# Minibinder mutations against a DUF11 domain-containing protein

The target was a DUF11 domain-containing protein from Robiginitomaculaceae.

Target sequence: MRKFGSAIILAGLLSAMTANALTAKQIVEREVIVQSEDGRKIVKREAADKVVPGERVVYSLEYFNDGDKPVNDIVLVMPVPKEIKYLDNSAETKQAETLYSVDGGKEFAKRDQLTVKLANGGSRSARAADITHIRWTINNEVAPGAKGTLEFKGLLK

Starting binder: EEVVTVVAVAAVEVEEGEEEEEEEEVTVERKGGKLYINFSPMIFKEFKAKDGSPPQYSPPKEVEWPLAIPPQ

Folding the sequences together gives this model.
Amino acid sequence: MRKFGSAIILAGLLSAMTANALTAKQIVEREVIVQSEDGRKIVKREAADKVVPGERVVYSLEYFNDGDKPVNDIVLVMPVPKEIKYLDNSAETKQAETLYSVDGGKEFAKRDQLTVKLANGGSRSARAADITHIRWTINNEVAPGAKGTLEFKGLLK
Amino acid sequence: EEVVTVVAVAAVEVEEGEEEEEEEEVTVERKGGKLYINFSPMIFKEFKAKDGSPPQYSPPKEVEWPLAIPPQ
Repeated sequence: MRKFGSAIILAGLLSAMTANALTAKQIVEREVIVQSEDGRKIVKREAADKVVPGERVVYSLEYFNDGDKPVNDIVLVMPVPKEIKYLDNSAETKQAETLYSVDGGKEFAKRDQLTVKLANGGSRSARAADITHIRWTINNEVAPGAKGTLEFKGLLK
Repeated sequence: EEVVTVVAVAAVEVEEGEEEEEEEEVTVERKGGKLYINFSPMIFKEFKAKDGSPPQYSPPKEVEWPLAIPPQ
């Protein structure tokens, strides 16, 4: 009962009604580091029930083509919440071209070309904390019945 | 040119046994031959424990989006 909260109401109904649509799912998890008996550190993911500042979170975006036609040229844009510090390079993936924004999603650039405009007219290289949005352009068509997952990580401030 | 907006309500636990509802939205737009899907942020809210513990933060519950693909 407590596992399946109130967010189901709208999404569940709509998923059942559409056969020729893309379904997306947003999930937040936390990552914890546990130490194995040999001293090695292992990263585990857990449901993000309650989180404190300094803890690592994972934002996942699952997509699924539940239609009967391929979908091409998909661009997915996710904001980084203001209370989250983006963990650098965590959004990079071989499934997509990943671009970043520092200006609220107005302009996007590759990570190594990302700059912040200064008040004096100059610029500086962007830091992970400057990133406000992440954009993925999916490399391949998404065939009927195909799915994929994108993610980024951050620290709760 | 055509923008489709999908709205959902996500629950966020803000204290023991209490939830707040947040309206979330996703927009779908075909522009320049590409299909843009723009998500809202999943924002953490302060969770107030009744036992006086320091504040923790709750995320919205997971959200599933059935998205209609706009015609060209």

However plausible, the structures and binding effects described here were all computed, not measured.

## Candidate 1: F44L, P59A

The F44L/P59A variant was predicted to bind about as tightly as the starting design, which remained the running best. In a binder loop, F44 had packed against target V28, V51, V57, E83, I84 and L156; the smaller leucine kept only E83 and I84. Binder A59 gained a backbone hydrogen bond to target A48, possibly offsetting the loss.

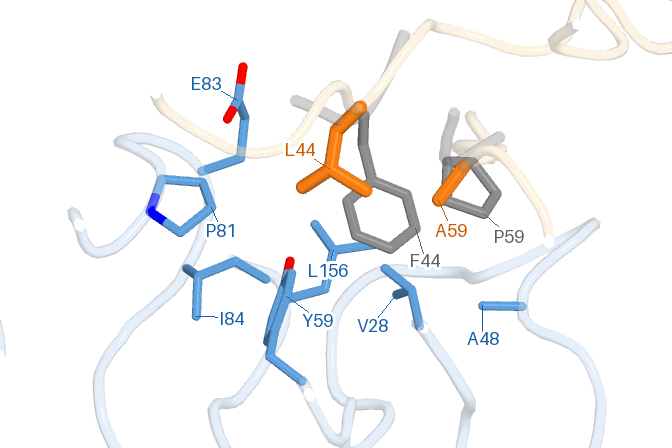
F44L and P59A near target V28, A48, E83 and I84, with old side chains gray, new ones orange and target residues blue. These views use one predicted model apiece and draw its polar contacts as dashes; some don't hold up in repeat predictions, and the text doesn't count them.

## Candidate 2: P41W, K61V, L67W

When P41W, K61V and L67W were introduced, the predicted complex was far weaker. Binder P41 had rested on target P79 and P81, K61 on target G5, and L67 had paired with target L22. The bulky tryptophans may not have fitted, but no reliable pose emerged to show it.

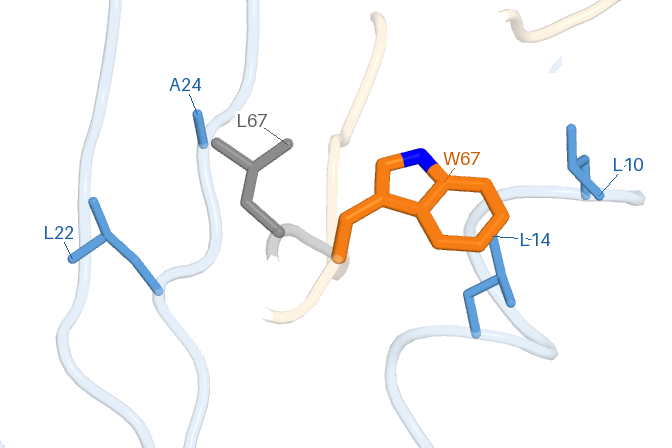
L67W overlaid on the earlier pose, near target L14, L22 and A24.

## Candidate 3: E24Q, I43M

The E24Q/I43M variant gained predicted affinity and became the running best. Binder position 24, in strand 2, had no steady target contact before or after. Loop residue I43 had only grazed target E83, whereas the longer, flexible methionine lay against target P81, K82 and E83. That packing was the likelier cause, though neither mutation was tried alone.

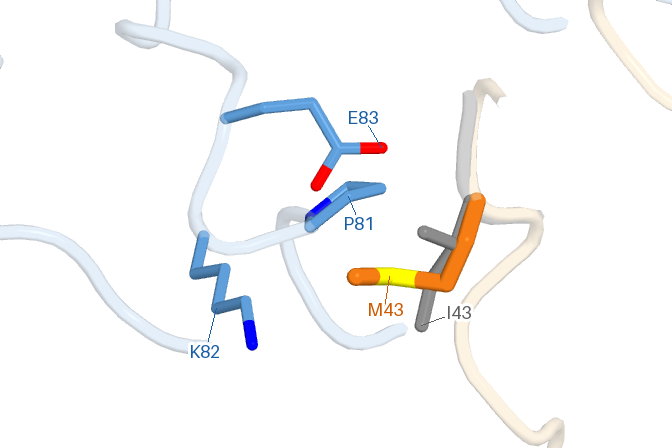
I43M beside target P81, K82 and E83.

## Candidate 4: Y36F, Y57E

With Y36F and Y57E, predicted affinity fell far below the running best. Binder F36 kept its packing on target V75 and added R135, but the binder adopted a different pose. In strand 5, Y57 had hydrogen-bonded to the backbone of target V51 and packed on P53 and L156. Glutamate kept none of this, suggesting that a charge suited that nonpolar patch poorly.

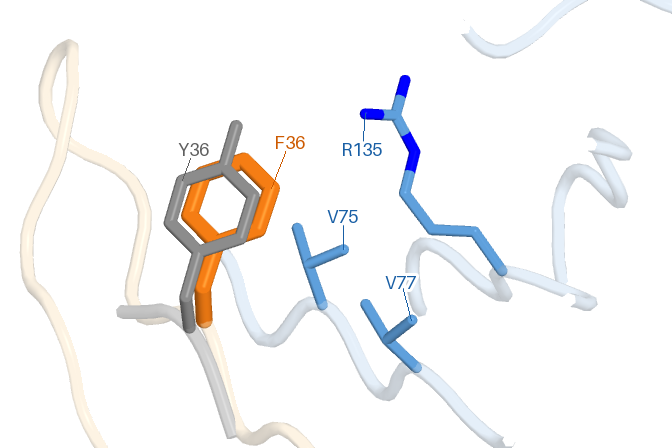
Y36F near target V75, V77 and R135.

## Candidate 5: F39V, L67Q, Q72Y

The binder bearing F39V, L67Q and Q72Y was predicted to engage the target far less tightly. In strand 3, valine kept the backbone bond to target V77 but lost F39's packing on target A24, L61, L76 and M78. Binder Q67 lost its hold on target A21 and L22, and position 72 stayed out of steady contact. Losing two hydrophobic anchors probably explained the drop.

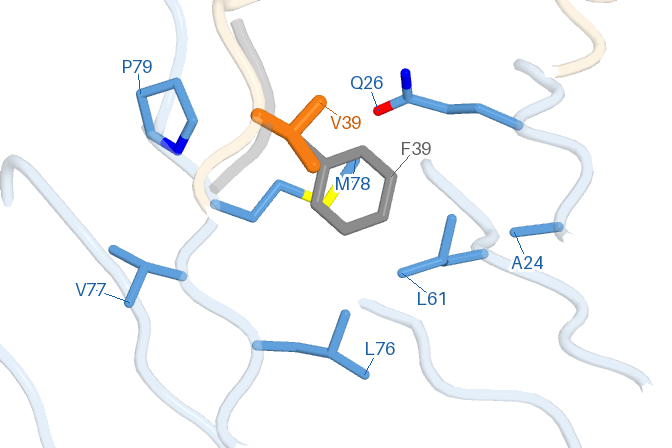
F39V near target A24, L61, L76 and M78.

## Candidate 6: L35Q, I37M, F39M

Given L35Q, I37M and F39M, the binder was expected to bind far less readily. All three strand 3 positions kept their backbone bonds to target D73, V75 and V77, and M37 added packing on target L22, I74 and L76. Binder M39, however, lost target A24 and L76. Strand pairing alone seemed insufficient, with the missing ring or the polar Q35 possibly responsible.

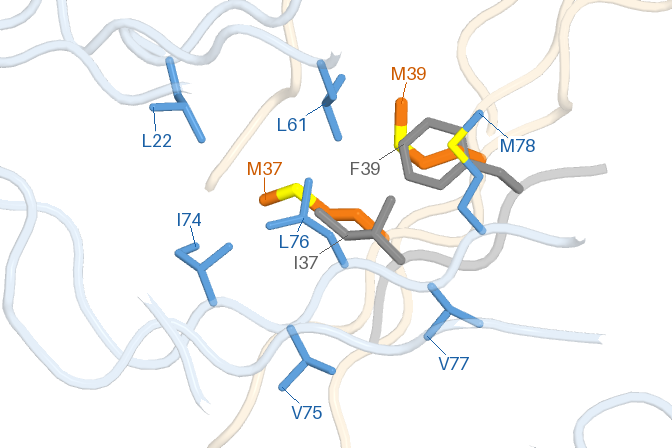
F39M and I37M near target L22, L61, I74, L76 and M78.

## Candidate 7: Q56N, V63H, Q72E

The Q56N/V63H/Q72E variant was predicted to bind far less tightly than the running best. Binder Q56 had packed on target K50 and V52, V63 had paired with the backbone of target Q26, and Q72 had no steady partner. The variant's pose was too uncertain for contacts to explain the loss.

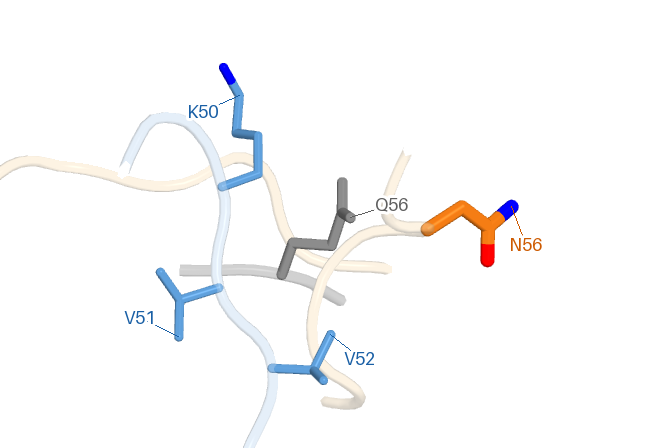
Q56N overlaid on the earlier pose, near target K50, V51 and V52.

## Candidate 8: F47W, P55F

When F47W and P55F were introduced, the modelled complex was much weaker. In strand 4, F47 had packed on target K50; tryptophan merely brushed target V51, E83 and L156. Binder F55 grazed target V52, where proline had made no steady contact. The pose shifted and binder E13 lost its salt bridge to target K50, suggesting that the added bulk was disruptive.

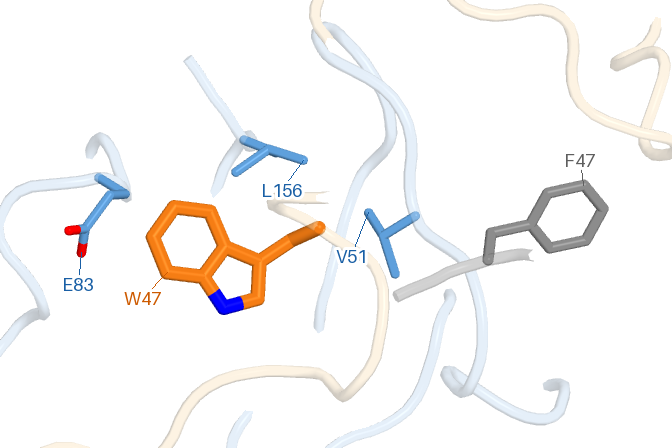
F47W near target V51, E83 and L156, with the old binder laid onto the new pose.

## Candidate 9: E13Y, F44R

The E13Y/F44R variant lost much of its predicted affinity. In a shifted pose, binder Y13 lay against target K3, without the glutamate's salt bridge to target K50. Binder R44 made no steady contact, probably because its charge was ill suited to the largely hydrophobic pocket F44 had filled.

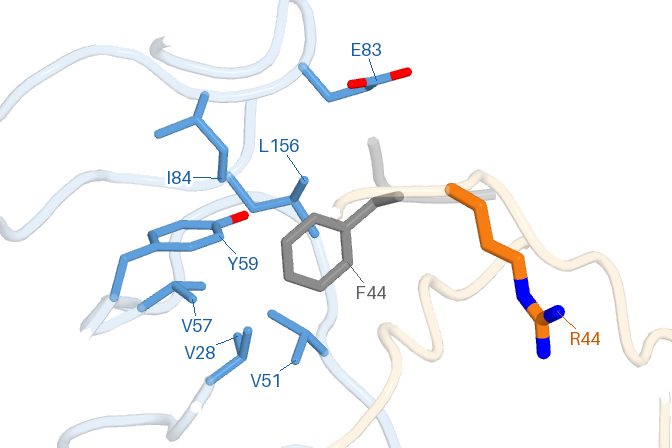
F44R near target V28, V51, I84 and L156.

## Candidate 10: S40G, M42G, F47L

With S40G, M42G and F47L, predicted affinity was lowered. Binder position 40 touched the target only lightly either way, and L47 still packed on target K50. Glycine 42 lost the methionine's packing on target Q26 and V28 and its backbone bond to Y59. Binder M43 also lost its packing, perhaps because two glycines loosened the loop.

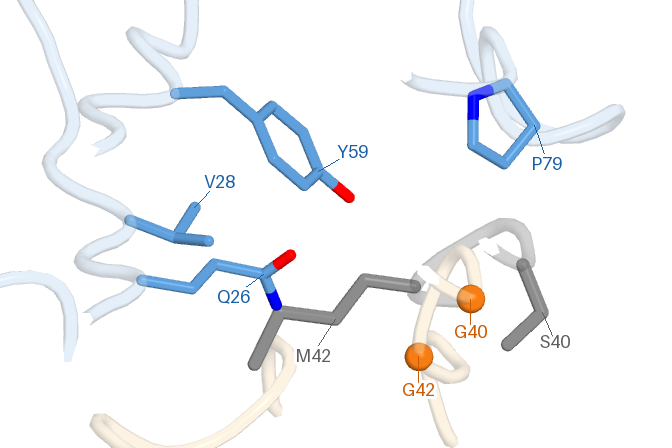
M42G and S40G near target Q26, V28, Y59 and P79.

## Candidate 11: F44K, E62T

The binder bearing F44K and E62T was predicted to engage the target far less tightly. Binder K44 reached target E83 and L156 but lost V28, V51 and I84. Binder T62 still touched target K25 but lost the salt bridge to it and the packing on I27. As with arginine, a charge in the pocket at position 44 was a likely cause.

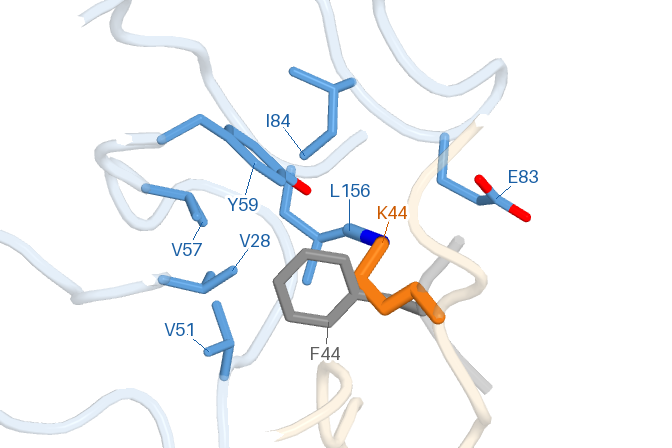
F44K near target V28, V51, E83, I84 and L156.

## Candidate 12: M43Y, A68E

Given M43Y and A68E, the binder was expected to bind about as before, and the running best stood. Tyrosine kept the methionine's packing on target P81 and E83, though not K82, so this site appeared to accept a ring too. Binder position 68 only skimmed target N20 in both designs.

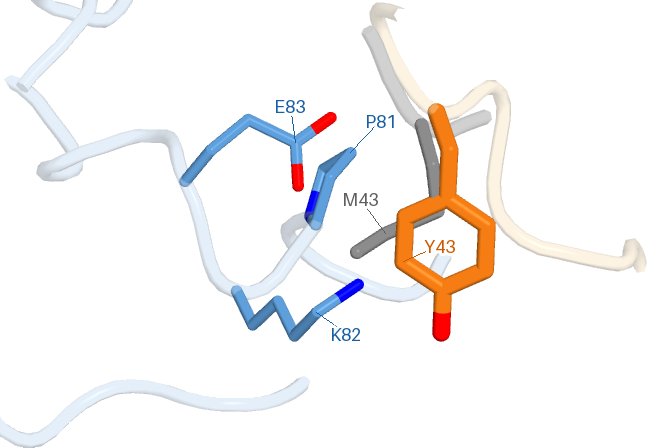
M43Y beside target P81, K82 and E83.

## Candidate 13: I37M, F47L, W65R

The I37M/F47L/W65R variant was predicted to bind less tightly than the running best. Binder M37 again added packing on target L22, I74 and L76, but L47 only grazed target D49 and K50, and binder E13 lost its salt bridge. In strand 6, R65 hydrogen-bonded to target A24 and Q26 without the tryptophan's packing on them. These losses apparently outweighed the gain.

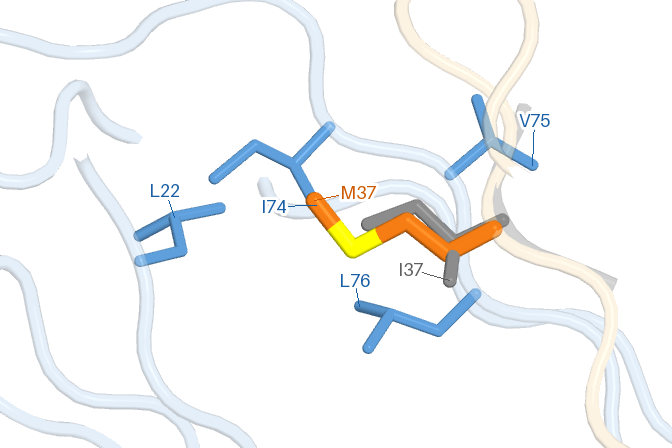
I37M near target L22, I74, V75 and L76.

## Candidate 14: Q56K, E62P, A68P

When Q56K, E62P and A68P were introduced, the predicted complex was tighter, and this became the running best. Binder K56 kept the packing on target K50 and V52. Binder P62 stayed on target I27 but gave up the salt bridge to K25, so that bridge seemed dispensable. Binder P68 packed on target T18, where alanine had grazed N20.

The pose shifted, adding contacts from binder F39 and W65 to target Q26 and from binder L67 to target A24. Proline restricts the backbone and may have steadied the loops flanking strand 6, but no mutation was isolated.

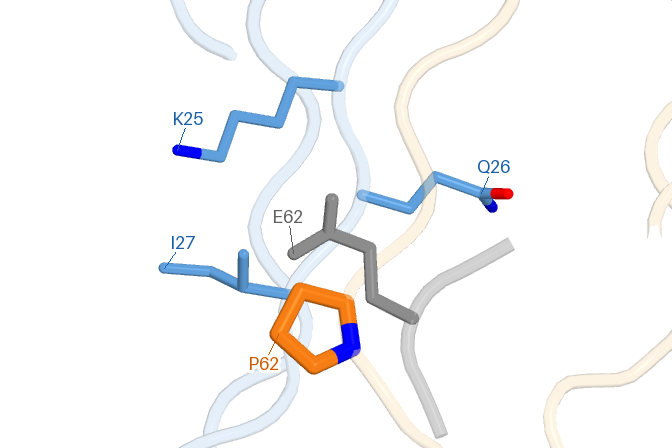
E62P beside target K25, Q26 and I27.

## Candidate 15: E21I, P66W

The E21I/P66W variant roughly kept its predicted affinity and was not carried forward. Binder I21 lost the glutamate's salt bridge to target R2. Binder W66 packed on target A21, where proline had brushed L22, but its neighbour L67 lost packing on target L22 and A24. Gains and losses may have cancelled.

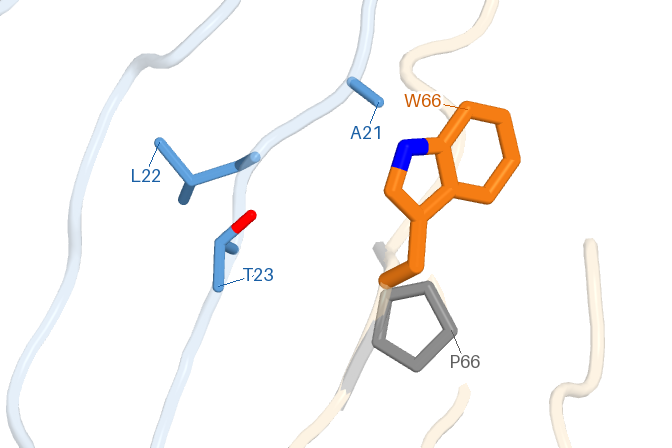
P66W near target A21, L22 and T23.

## Candidate 16: T5V, M42G, P59V

With T5V, M42G and P59V, predicted affinity fell below the running best. Binder V5 came only lightly into contact with target L10. Binder V59 extended the proline's packing on target D49 to V28 and A48, K50 and V51. Yet G42 gave up the methionine's packing on target Q26, V28 and Y59, the likeliest cause, since both M42G candidates fared worse.

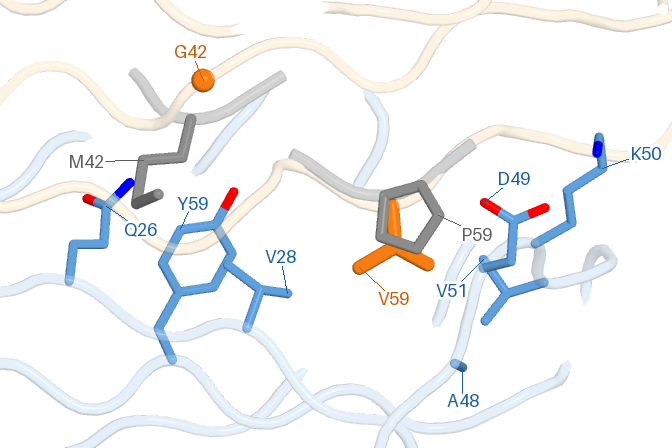
P59V and M42G near target Q26, V28, D49 and Y59.

## The overall best design

Candidate 14 was the overall best, carrying E24Q, I43M, Q56K, E62P and A68P. It was predicted to bind more tightly than the starting design, with a confidently modelled interface.

Final binder: EEVVTVVAVAAVEVEEGEEEEEEQEVTVERKGGKLYINFSPMMFKEFKAKDGSPPKYSPPKPVEWPLPIPPQ

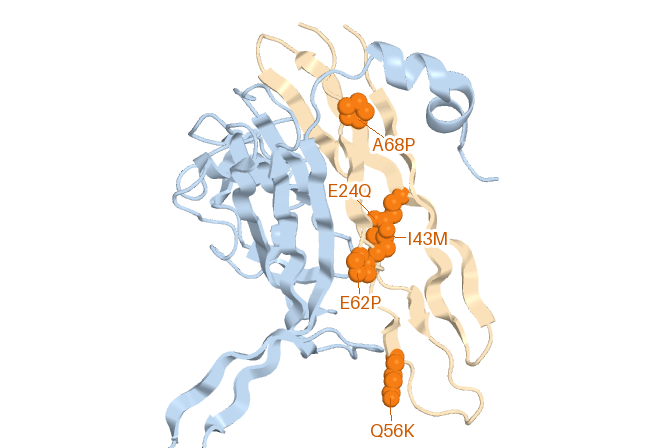
The whole final complex, with the target pale blue, the binder pale orange and side chains that differ from the start as orange spheres.

## What this target wants from a binder

The predictions favored backbone pairing along two target strands: binder L35, I37 and F39 with target D73–V77, and binder V63, W65 and L67 with target L22–Q26. Hydrophobic side chains complemented that pairing, with phenylalanine at 39, tryptophan at 65 and leucine at 67.

In the binder loop after strand 3, they favored methionine at 42, methionine or tyrosine at 43, and a hydrophobe at 44, either phenylalanine or, alongside P59A, leucine. Binder F47 and Y57 were best kept against target K50 and P53, and prolines at 62 and 68 accompanied a predicted gain.

The changes to avoid were charges at binder 44 or 57, glycine at 42, smaller side chains at 39, and added bulk at 41, 47 or 67. Each was tried only alongside other mutations, so these preferences remained inferences.